The target is NADH dehydrogenase [ubiquinone] 1 alpha subcomplex assembly factor 3 from Tistrella.

Target sequence: MDLTPKLADGAKVVQGYAEGRFRIGGEIFPHSVLVMPGVVEAWQVADLATASVDSLEPVLAAGRAGTVEVLIIGCGPRTQLVPRPLREALKAAGIGVEGMDTGAAARTYNVMTMEDRKAAAALIVL

Starting nanobody (VHH), numbered sequentially along the chain: EVQLLESGGGEVQPGGSLRLSCAASGFTVSDNFMSWYRQAPGKQREWVSVILPSGFTLYAESVKGRFTISRDNAKNTLYLQMSSLRAEDTAVYYCAKLDLSGSPFGTKYWGQGTLVTVKP

Predicted complex (target, then binder):
């Protein structure tokens, strides 16, 4: 049963995150994702420690445009430190960043997006 | 156990300033998403500001440039410095800690609130 509250038109909430996939806005994504207001894209990443700055370009562009102010990173099954190159690029684009395990990240993102916080999520699939 | 105790509310003239405090115990303020919310009479509780563990801050558009969220890690206390207050800022202000364990959208621990009244 979907217990998600009614949301603003176009809002993307993470409804599920298990068994190699996400359910977001009613759709299934069998891979890591970038989630932004109204948009879900594939995130080309296997491991946060080696993720490139370029892999976050859609988020960075949104930050420069003023439509994203914070990025919640889901690091997989455990919290990891967000690598310095990513932190520095996000800061340069005006984006605050927090890393945590993917389940916690999905829930944090949902709270923030339901309260219209200009939030994005970058989630490594479990 | 988690406790949040707000203080600093009161009556103020339009254009005035107040500083709200939220003394926290049972957890470390700097490790958590800490927020201020407010609830005006007859309205739903609305988000005002958040400070992230990294120190990054976000504000609702209605308060940007007028309110500043901060924390004192040594005192485990959250603050909201309010300036240029307007009649529409009249509300009970709540400190909140995000708790992710209770639902897919998280829940919040709340304080009892502190009343801010901006005189007409």
């Amino acid at each position: 049963m979907d217990l998600t509250p009614k949301l603003a038109d176009g809002a993307k909430v993470v409804q599920g995150y298990a068994e190699g996939r996400f359910r977001i806005g009613g759709e299934i994504f069998p891979h890591s994702v970038l989630v932004m207001p109204g948009v879900v894209e594939a995130w080309q990443v296997a491991d946060l420690a080696t993720a490139s700055v370029d892999s976050l370009e859609p988020v960075l562009a949104a930050g420069r445009a003023g439509t994203v102010e914070v990025l919640i990173i889901g690091c997989g099954p455990r919290t990891q430190l967000v690598p310095r190159p990513l932190r520095e690029a996000l800061k340069a684009a005006g984006i605050g960043v927090e890393g945590m395990d993917t389940g916690a990240a999905a829930r944090t993102y949902n709270v923030m997006t339901m309260e219209d916080r200009k939030a994005a999520a970058a989630l490594i699939v479990l | 156990e988690v406790q949040l105790l707000e203080s600093g509310g009161g009556e103020v003239q339009p254009g005035g300033s107040l500083r709200l405090s939220c003394a926290a115990s049972g957890f470390t303020v700097s490790d958590n998403f800490m927020s201020w919310y407010r609830q005006a009479p007859g309205k739903q509780r609305e988000w005002v500001s958040v400070i992230l563990p990294s120190g990054f801050t976000l504000y609702a558009e209605s308060v940007k440039g007028r309110f500043t969220i901060s924390r004192d890690n040594a005192k485990n206390t959250l603050y909201l410095q309010m300036s240029s207050l307007r009649a529409e800022d009249t509300a009970v202000y709540y400190c909140a800690k995000l708790d992710l364990s209770g639902s897919p959208f998280g829940t919040k621990y709340w304080g009892q609130g502190t009343l801010v009244t901006v005189k007409p």

Every structure and every verdict on binding here comes from a computed prediction, not a measurement.

## Mutant 1: P104K

Binding was evaluated for P104K in CDR3, which was predicted to help relative to the starting design. P104 had made a backbone hydrogen bond to target N110, whereas the lysine only grazed target Q15, R107 and N110. Those contacts don't explain the gain, though removing proline may have let the loop settle more comfortably. This mutant became the baseline.

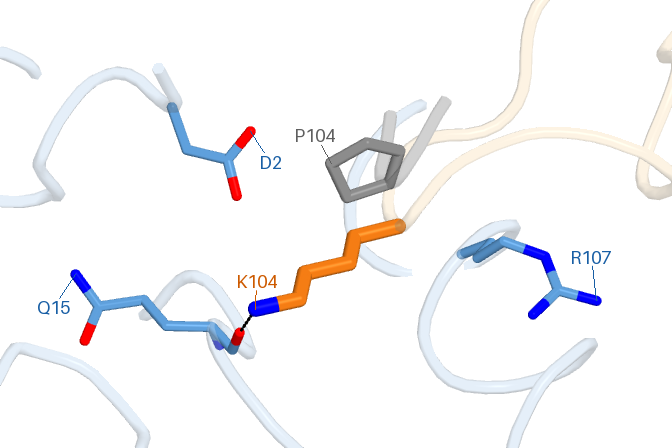
P104K with target D2, Q15 and R107, showing the old side chain in gray, the new one in orange and target residues in blue. Each close-up shows one of several predicted models, with close polar atoms joined by dashes; the discussion ignores those that don't recur across predictions.

## Mutant 2: L52F

Benchmarked against the baseline, the CDR2 mutant L52F ranked lower for predicted binding. L52 had rested against target E98, and the phenylalanine also reached target V70, I72 and M112. However, binder F33 lost target I72 and E98, and binder P53 lost E98 too. The two rings probably competed for one hydrophobic patch, a cost that new contacts from binder Y37 and F56 did not cover. The edit was dropped.

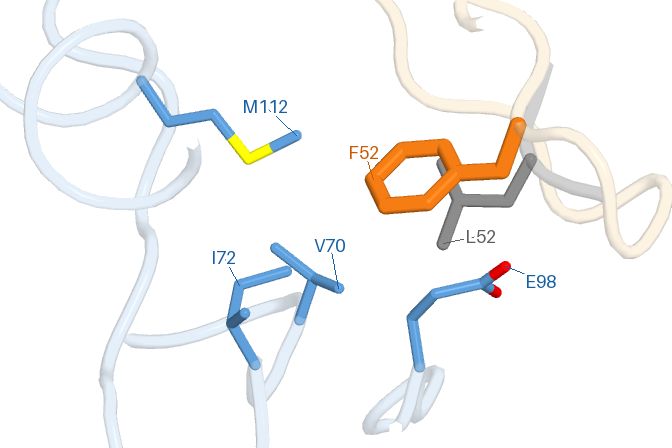
L52F with target V70, I72, E98 and M112.

## Mutant 3: F56L

Against the baseline, the CDR2 mutant F56L lost heavily on predicted affinity. F56 had lain against target I95 and G96, while the leucine touched target V70 and G96. Binder F33 again lost target I72 and E98, and binder P53 came off E98, suggesting that the edit unsettled the neighboring packing. The baseline kept F56.

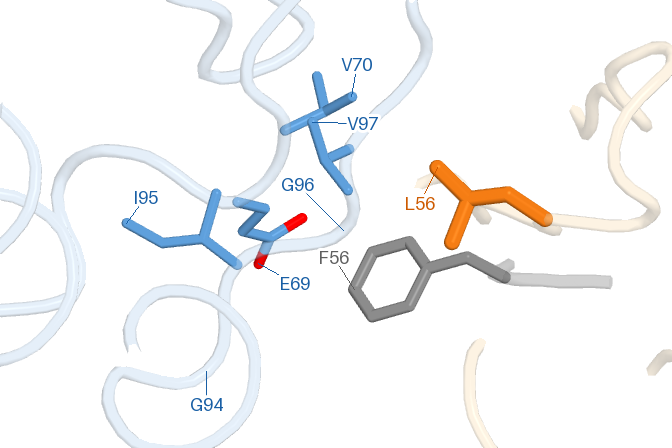
F56L with target V70, I95, G96 and their neighbors.

## Mutant 4: L52R

As for L52R, it greatly weakened predicted affinity. Leucine had packed against target E98, so a salt bridge might have seemed plausible, but the mutant had no reliable modelled pose. A likely difficulty was fitting a long, charged side chain beside the target's hydrophobic V70, I72 and M112. The edit was discarded.

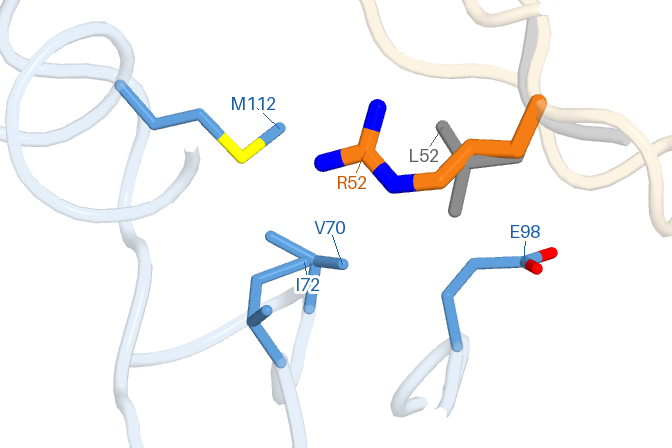
L52R overlaid on the baseline pose, with target V70, I72, E98 and M112.

## Mutant 5: F56K/G106Y

Binding was evaluated for F56K/G106Y, which hurt it badly in the prediction. F56 had covered target I95 and G96, and G106 in CDR3 had just brushed target R107 and V111. The mutant could not be placed with confidence. Lysine may have been a poor substitute for the ring, or tyrosine too bulky for the loop, but the effects could not be separated. Neither edit was kept.

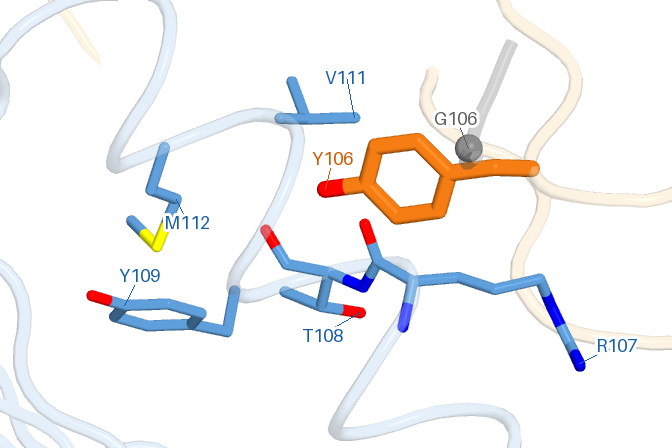
G106Y overlaid on the baseline pose, with target R107, T108, V111 and their neighbors.

## Mutant 6: L58V

Compared with the baseline, the CDR2 mutant L58V ranked lower for predicted binding. Leucine had spanned target E69 and V70, and the shorter valine reached only V70. Binder S35 and Y37 gained hydrogen bonds to target R117, but binder L100 slipped off target A104. Leucine's extra reach seemed to matter, and L58 stayed.

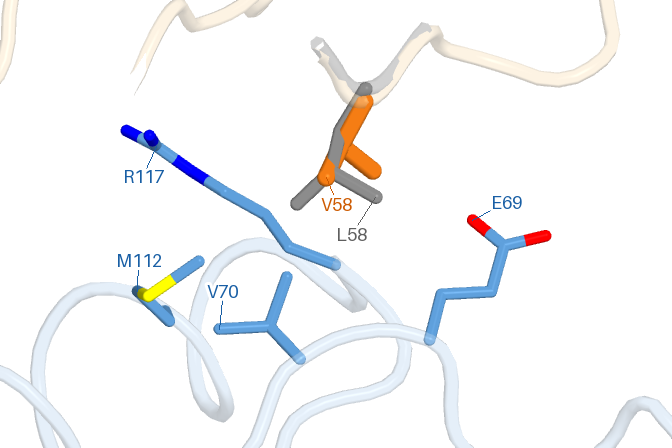
L58V with target E69, V70, M112 and R117.

## Mutant 7: L98A

Against the baseline, the CDR3 mutant L98A lost by a wide margin on computed affinity. L98 had sat against T108 and V111 on a target helix, and with alanine no dependable pose emerged. A lone methyl group probably left that surface uncovered. The baseline was unchanged.

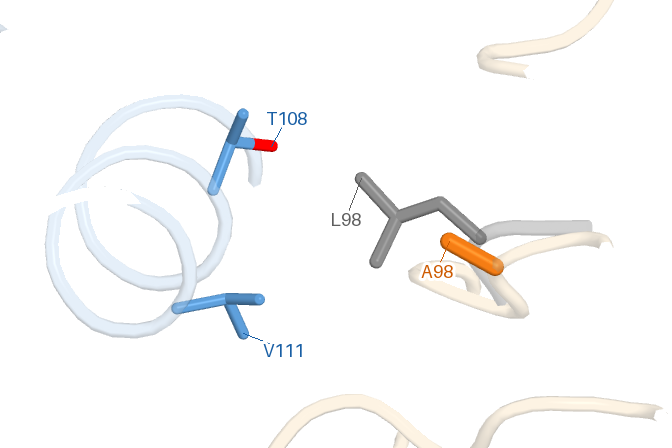
L98A with target T108 and V111.

## Mutant 8: F33N

F33N, in CDR1, sharply weakened predicted affinity. F33 had bridged the target's strand residues I72, E98 and M100 and its helix residue T108. The mutant had no convincing pose, presumably because a small polar amide suited this largely nonpolar patch poorly. It was set aside.

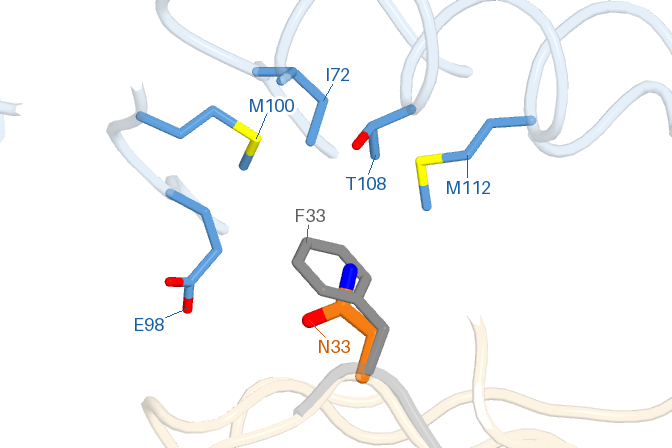
F33N overlaid on the baseline pose, with target I72, E98, M100, T108 and M112.

## Mutant 9: S54K

Binding was evaluated for S54K in CDR2, which was predicted to hurt severely. S54 had held target E98 through both backbone and side-chain hydrogen bonds. Lysine offered a complementary charge, yet the mutant's placement was uncertain. The site appeared to depend on short, well-aimed hydrogen bonds that a long side chain could not reproduce. S54 stayed.

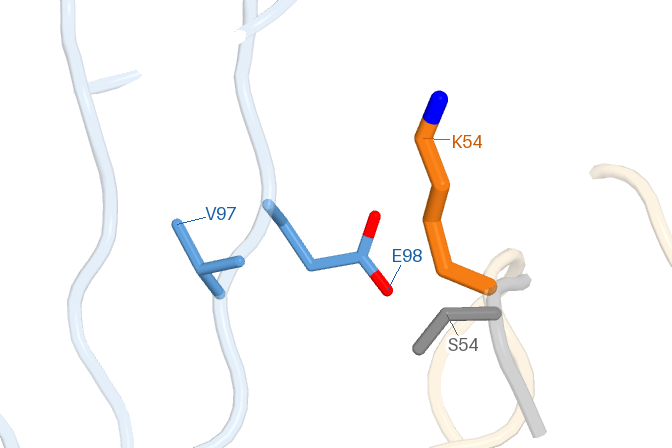
S54K with target V97 and E98.

## Mutant 10: F33I/L52F

Benchmarked against the baseline, F33I/L52F ranked higher for predicted binding. Of F33's target contacts, isoleucine kept only T108. Meanwhile binder F52 covered target V70, I72, E98 and M112, where leucine had touched only E98. Binder F56 traded target I95 for V70, binder P53 left target E98, and binder K64 no longer sat near the like-charged target K118.

L52F alone had lost, so F33I was what made that ring workable, probably by clearing room for it. F33I was never tried without L52F. Both edits joined P104K in the baseline.

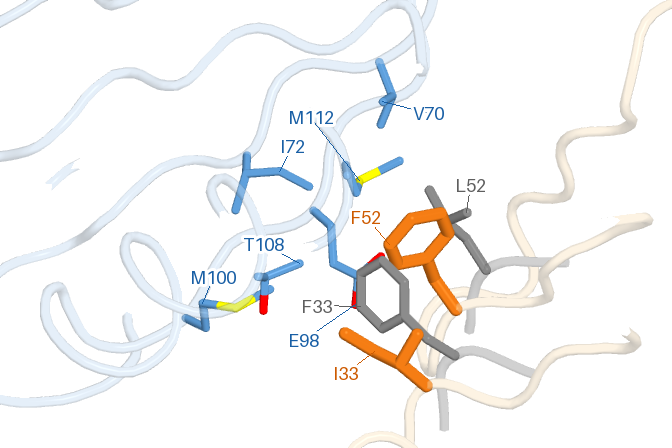
F33I/L52F with target V70, I72, E98, M100, T108 and M112.

## Mutant 11: S103G

Against the new baseline, the CDR3 mutant S103G roughly tied on predicted affinity. Serine had made no consistent contact, while glycine formed a backbone hydrogen bond to target R107. Added loop flexibility may have offset that bond, although the contacts alone don't account for the tie. The edit was not carried forward.

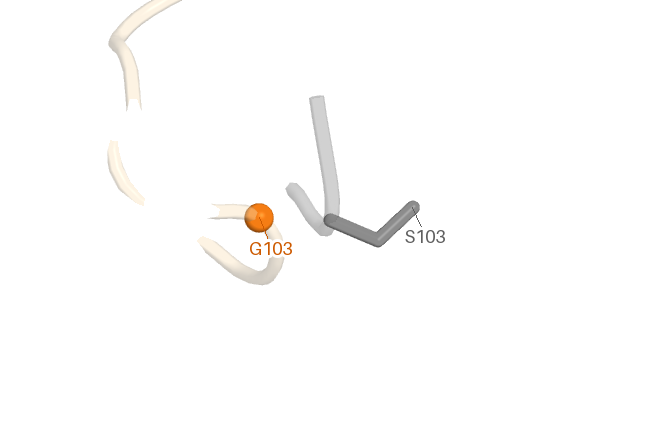
S103G, with no target residue near enough to be drawn.

## Mutant 12: S54N/L58I

As for S54N/L58I, the pair greatly weakened modelled affinity. S54 had hydrogen-bonded to target E98 and L58 had leaned on target V70, but the mutant gave no trustworthy pose to compare. Asparagine is longer than serine, and isoleucine branches closer to the backbone than leucine, so either could have spoiled a close fit. Both edits were dropped.

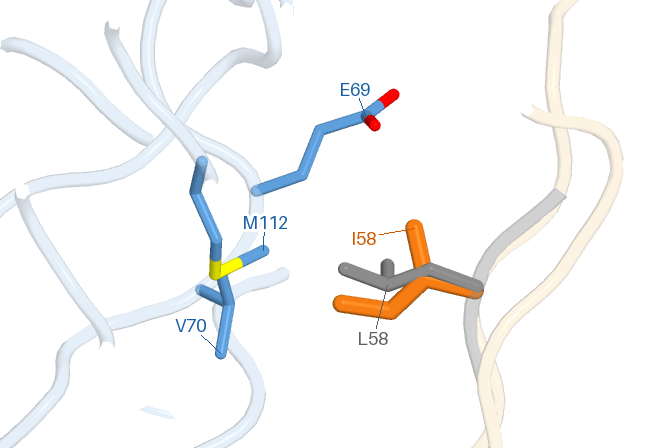
L58I overlaid on the baseline pose, with target E69, V70 and M112.

## Mutant 13: I33F/K108R

Binding was evaluated for I33F/K108R, which was predicted to hurt it greatly. In CDR3, arginine kept lysine's salt bridge to target E115. Binder F33 touched target M100, T108 and M112, where isoleucine had touched only T108. Binder L100 gained a backbone hydrogen bond to target R107, but binder L98 lost target T108.

Having rings at both 33 and 52 may have revived the crowding suspected in mutant 2, though a cost from K108R could not be excluded. The baseline stood.

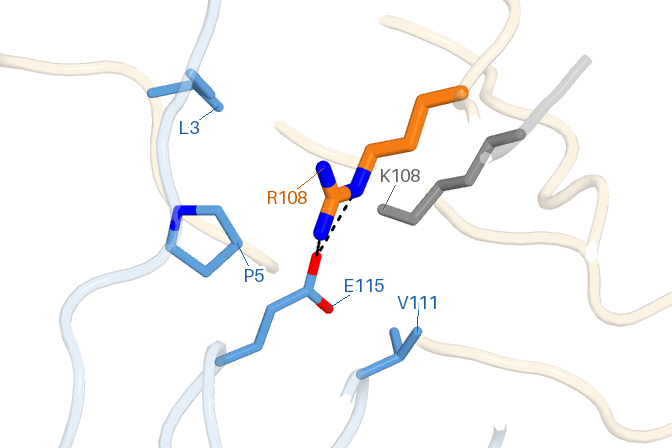
K108R with target L3, P5, V111 and E115.

## Mutant 14: F56L

Benchmarked against the baseline, which now carried F33I/L52F, F56L ranked higher for predicted binding. The ring had contacted target V70 and G96, and leucine instead lay along the target strand at G96 and V97.

The same edit had lost heavily in mutant 3, but this time no contacts were lost elsewhere. With binder F52 covering the adjacent patch, a ring at 56 may have become unnecessary. F56L entered the baseline.

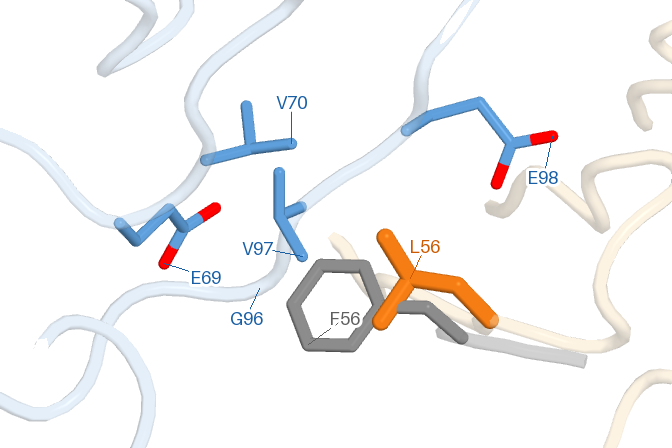
F56L with target E69, V70, G96, V97 and E98.

## Mutant 15: I33E/L98D

Against the baseline, I33E/L98D lost heavily on predicted affinity. I33 had packed against target M100 and T108, and L98 against target T108 and V111. The mutant could not be positioned reliably. Burying carboxylates on that surface was probably costly, especially near the target's acidic E98, though neither edit was tested alone. Neither was kept.

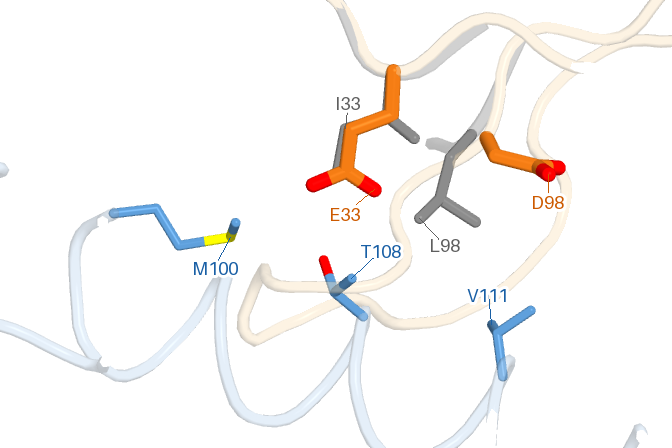
I33E/L98D overlaid on the baseline pose, with target M100, T108 and V111.

## What the predictions favor

The best design overall was mutant 14, carrying F33I/L52F/F56L/P104K. It ranked far above the start for predicted binding, with a confidently modelled interface.

Final sequence: EVQLLESGGGEVQPGGSLRLSCAASGFTVSDNIMSWYRQAPGKQREWVSVIFPSGLTLYAESVKGRFTISRDNAKNTLYLQMSSLRAEDTAVYYCAKLDLSGSKFGTKYWGQGTLVTVKP

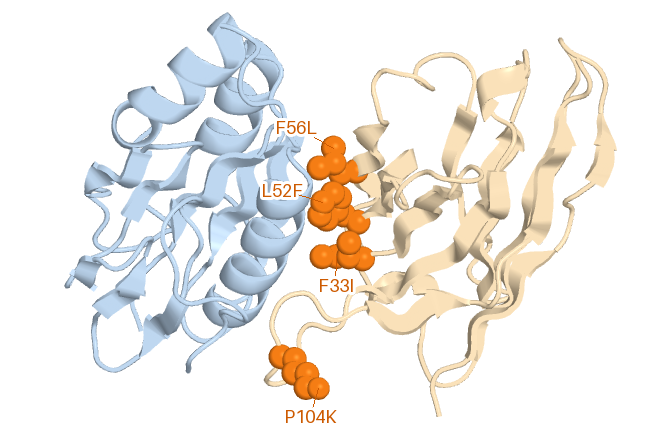
The final complex, with the target in pale blue, the binder in pale orange and side chains that differ from the start as orange spheres.

The predictions favor a hydrophobic center whose side chains are sized to fit together. Binder I33 covered target M100 and T108, F52 covered I72 and E98, and L98 covered T108 and V111. One ring between binder positions 33 and 52 did better than two. Leucine was preferred at binder 58, against target V70, and at 56, against target G96 and V97, although the latter only with I33 and F52 present.

Around that center, they favor keeping the small hydroxyl side chain of binder S54 on target E98, and lysine over proline at binder 104, despite its scant contact. The final model also retained salt bridges from binder K64 to target E69 and from K108 to target E115. Binder aromatics Y37, W47 and F105 met target E115, R117 and M114 respectively, and binder L100 and G102 made backbone hydrogen bonds to target R107. These salt bridges, aromatics and backbone bonds were not probed individually.

The predictions argue against charged or polar side chains in the center, shortening binder L58 or L98, and reaching for target E98 with a long positive side chain at binder 52 or 54.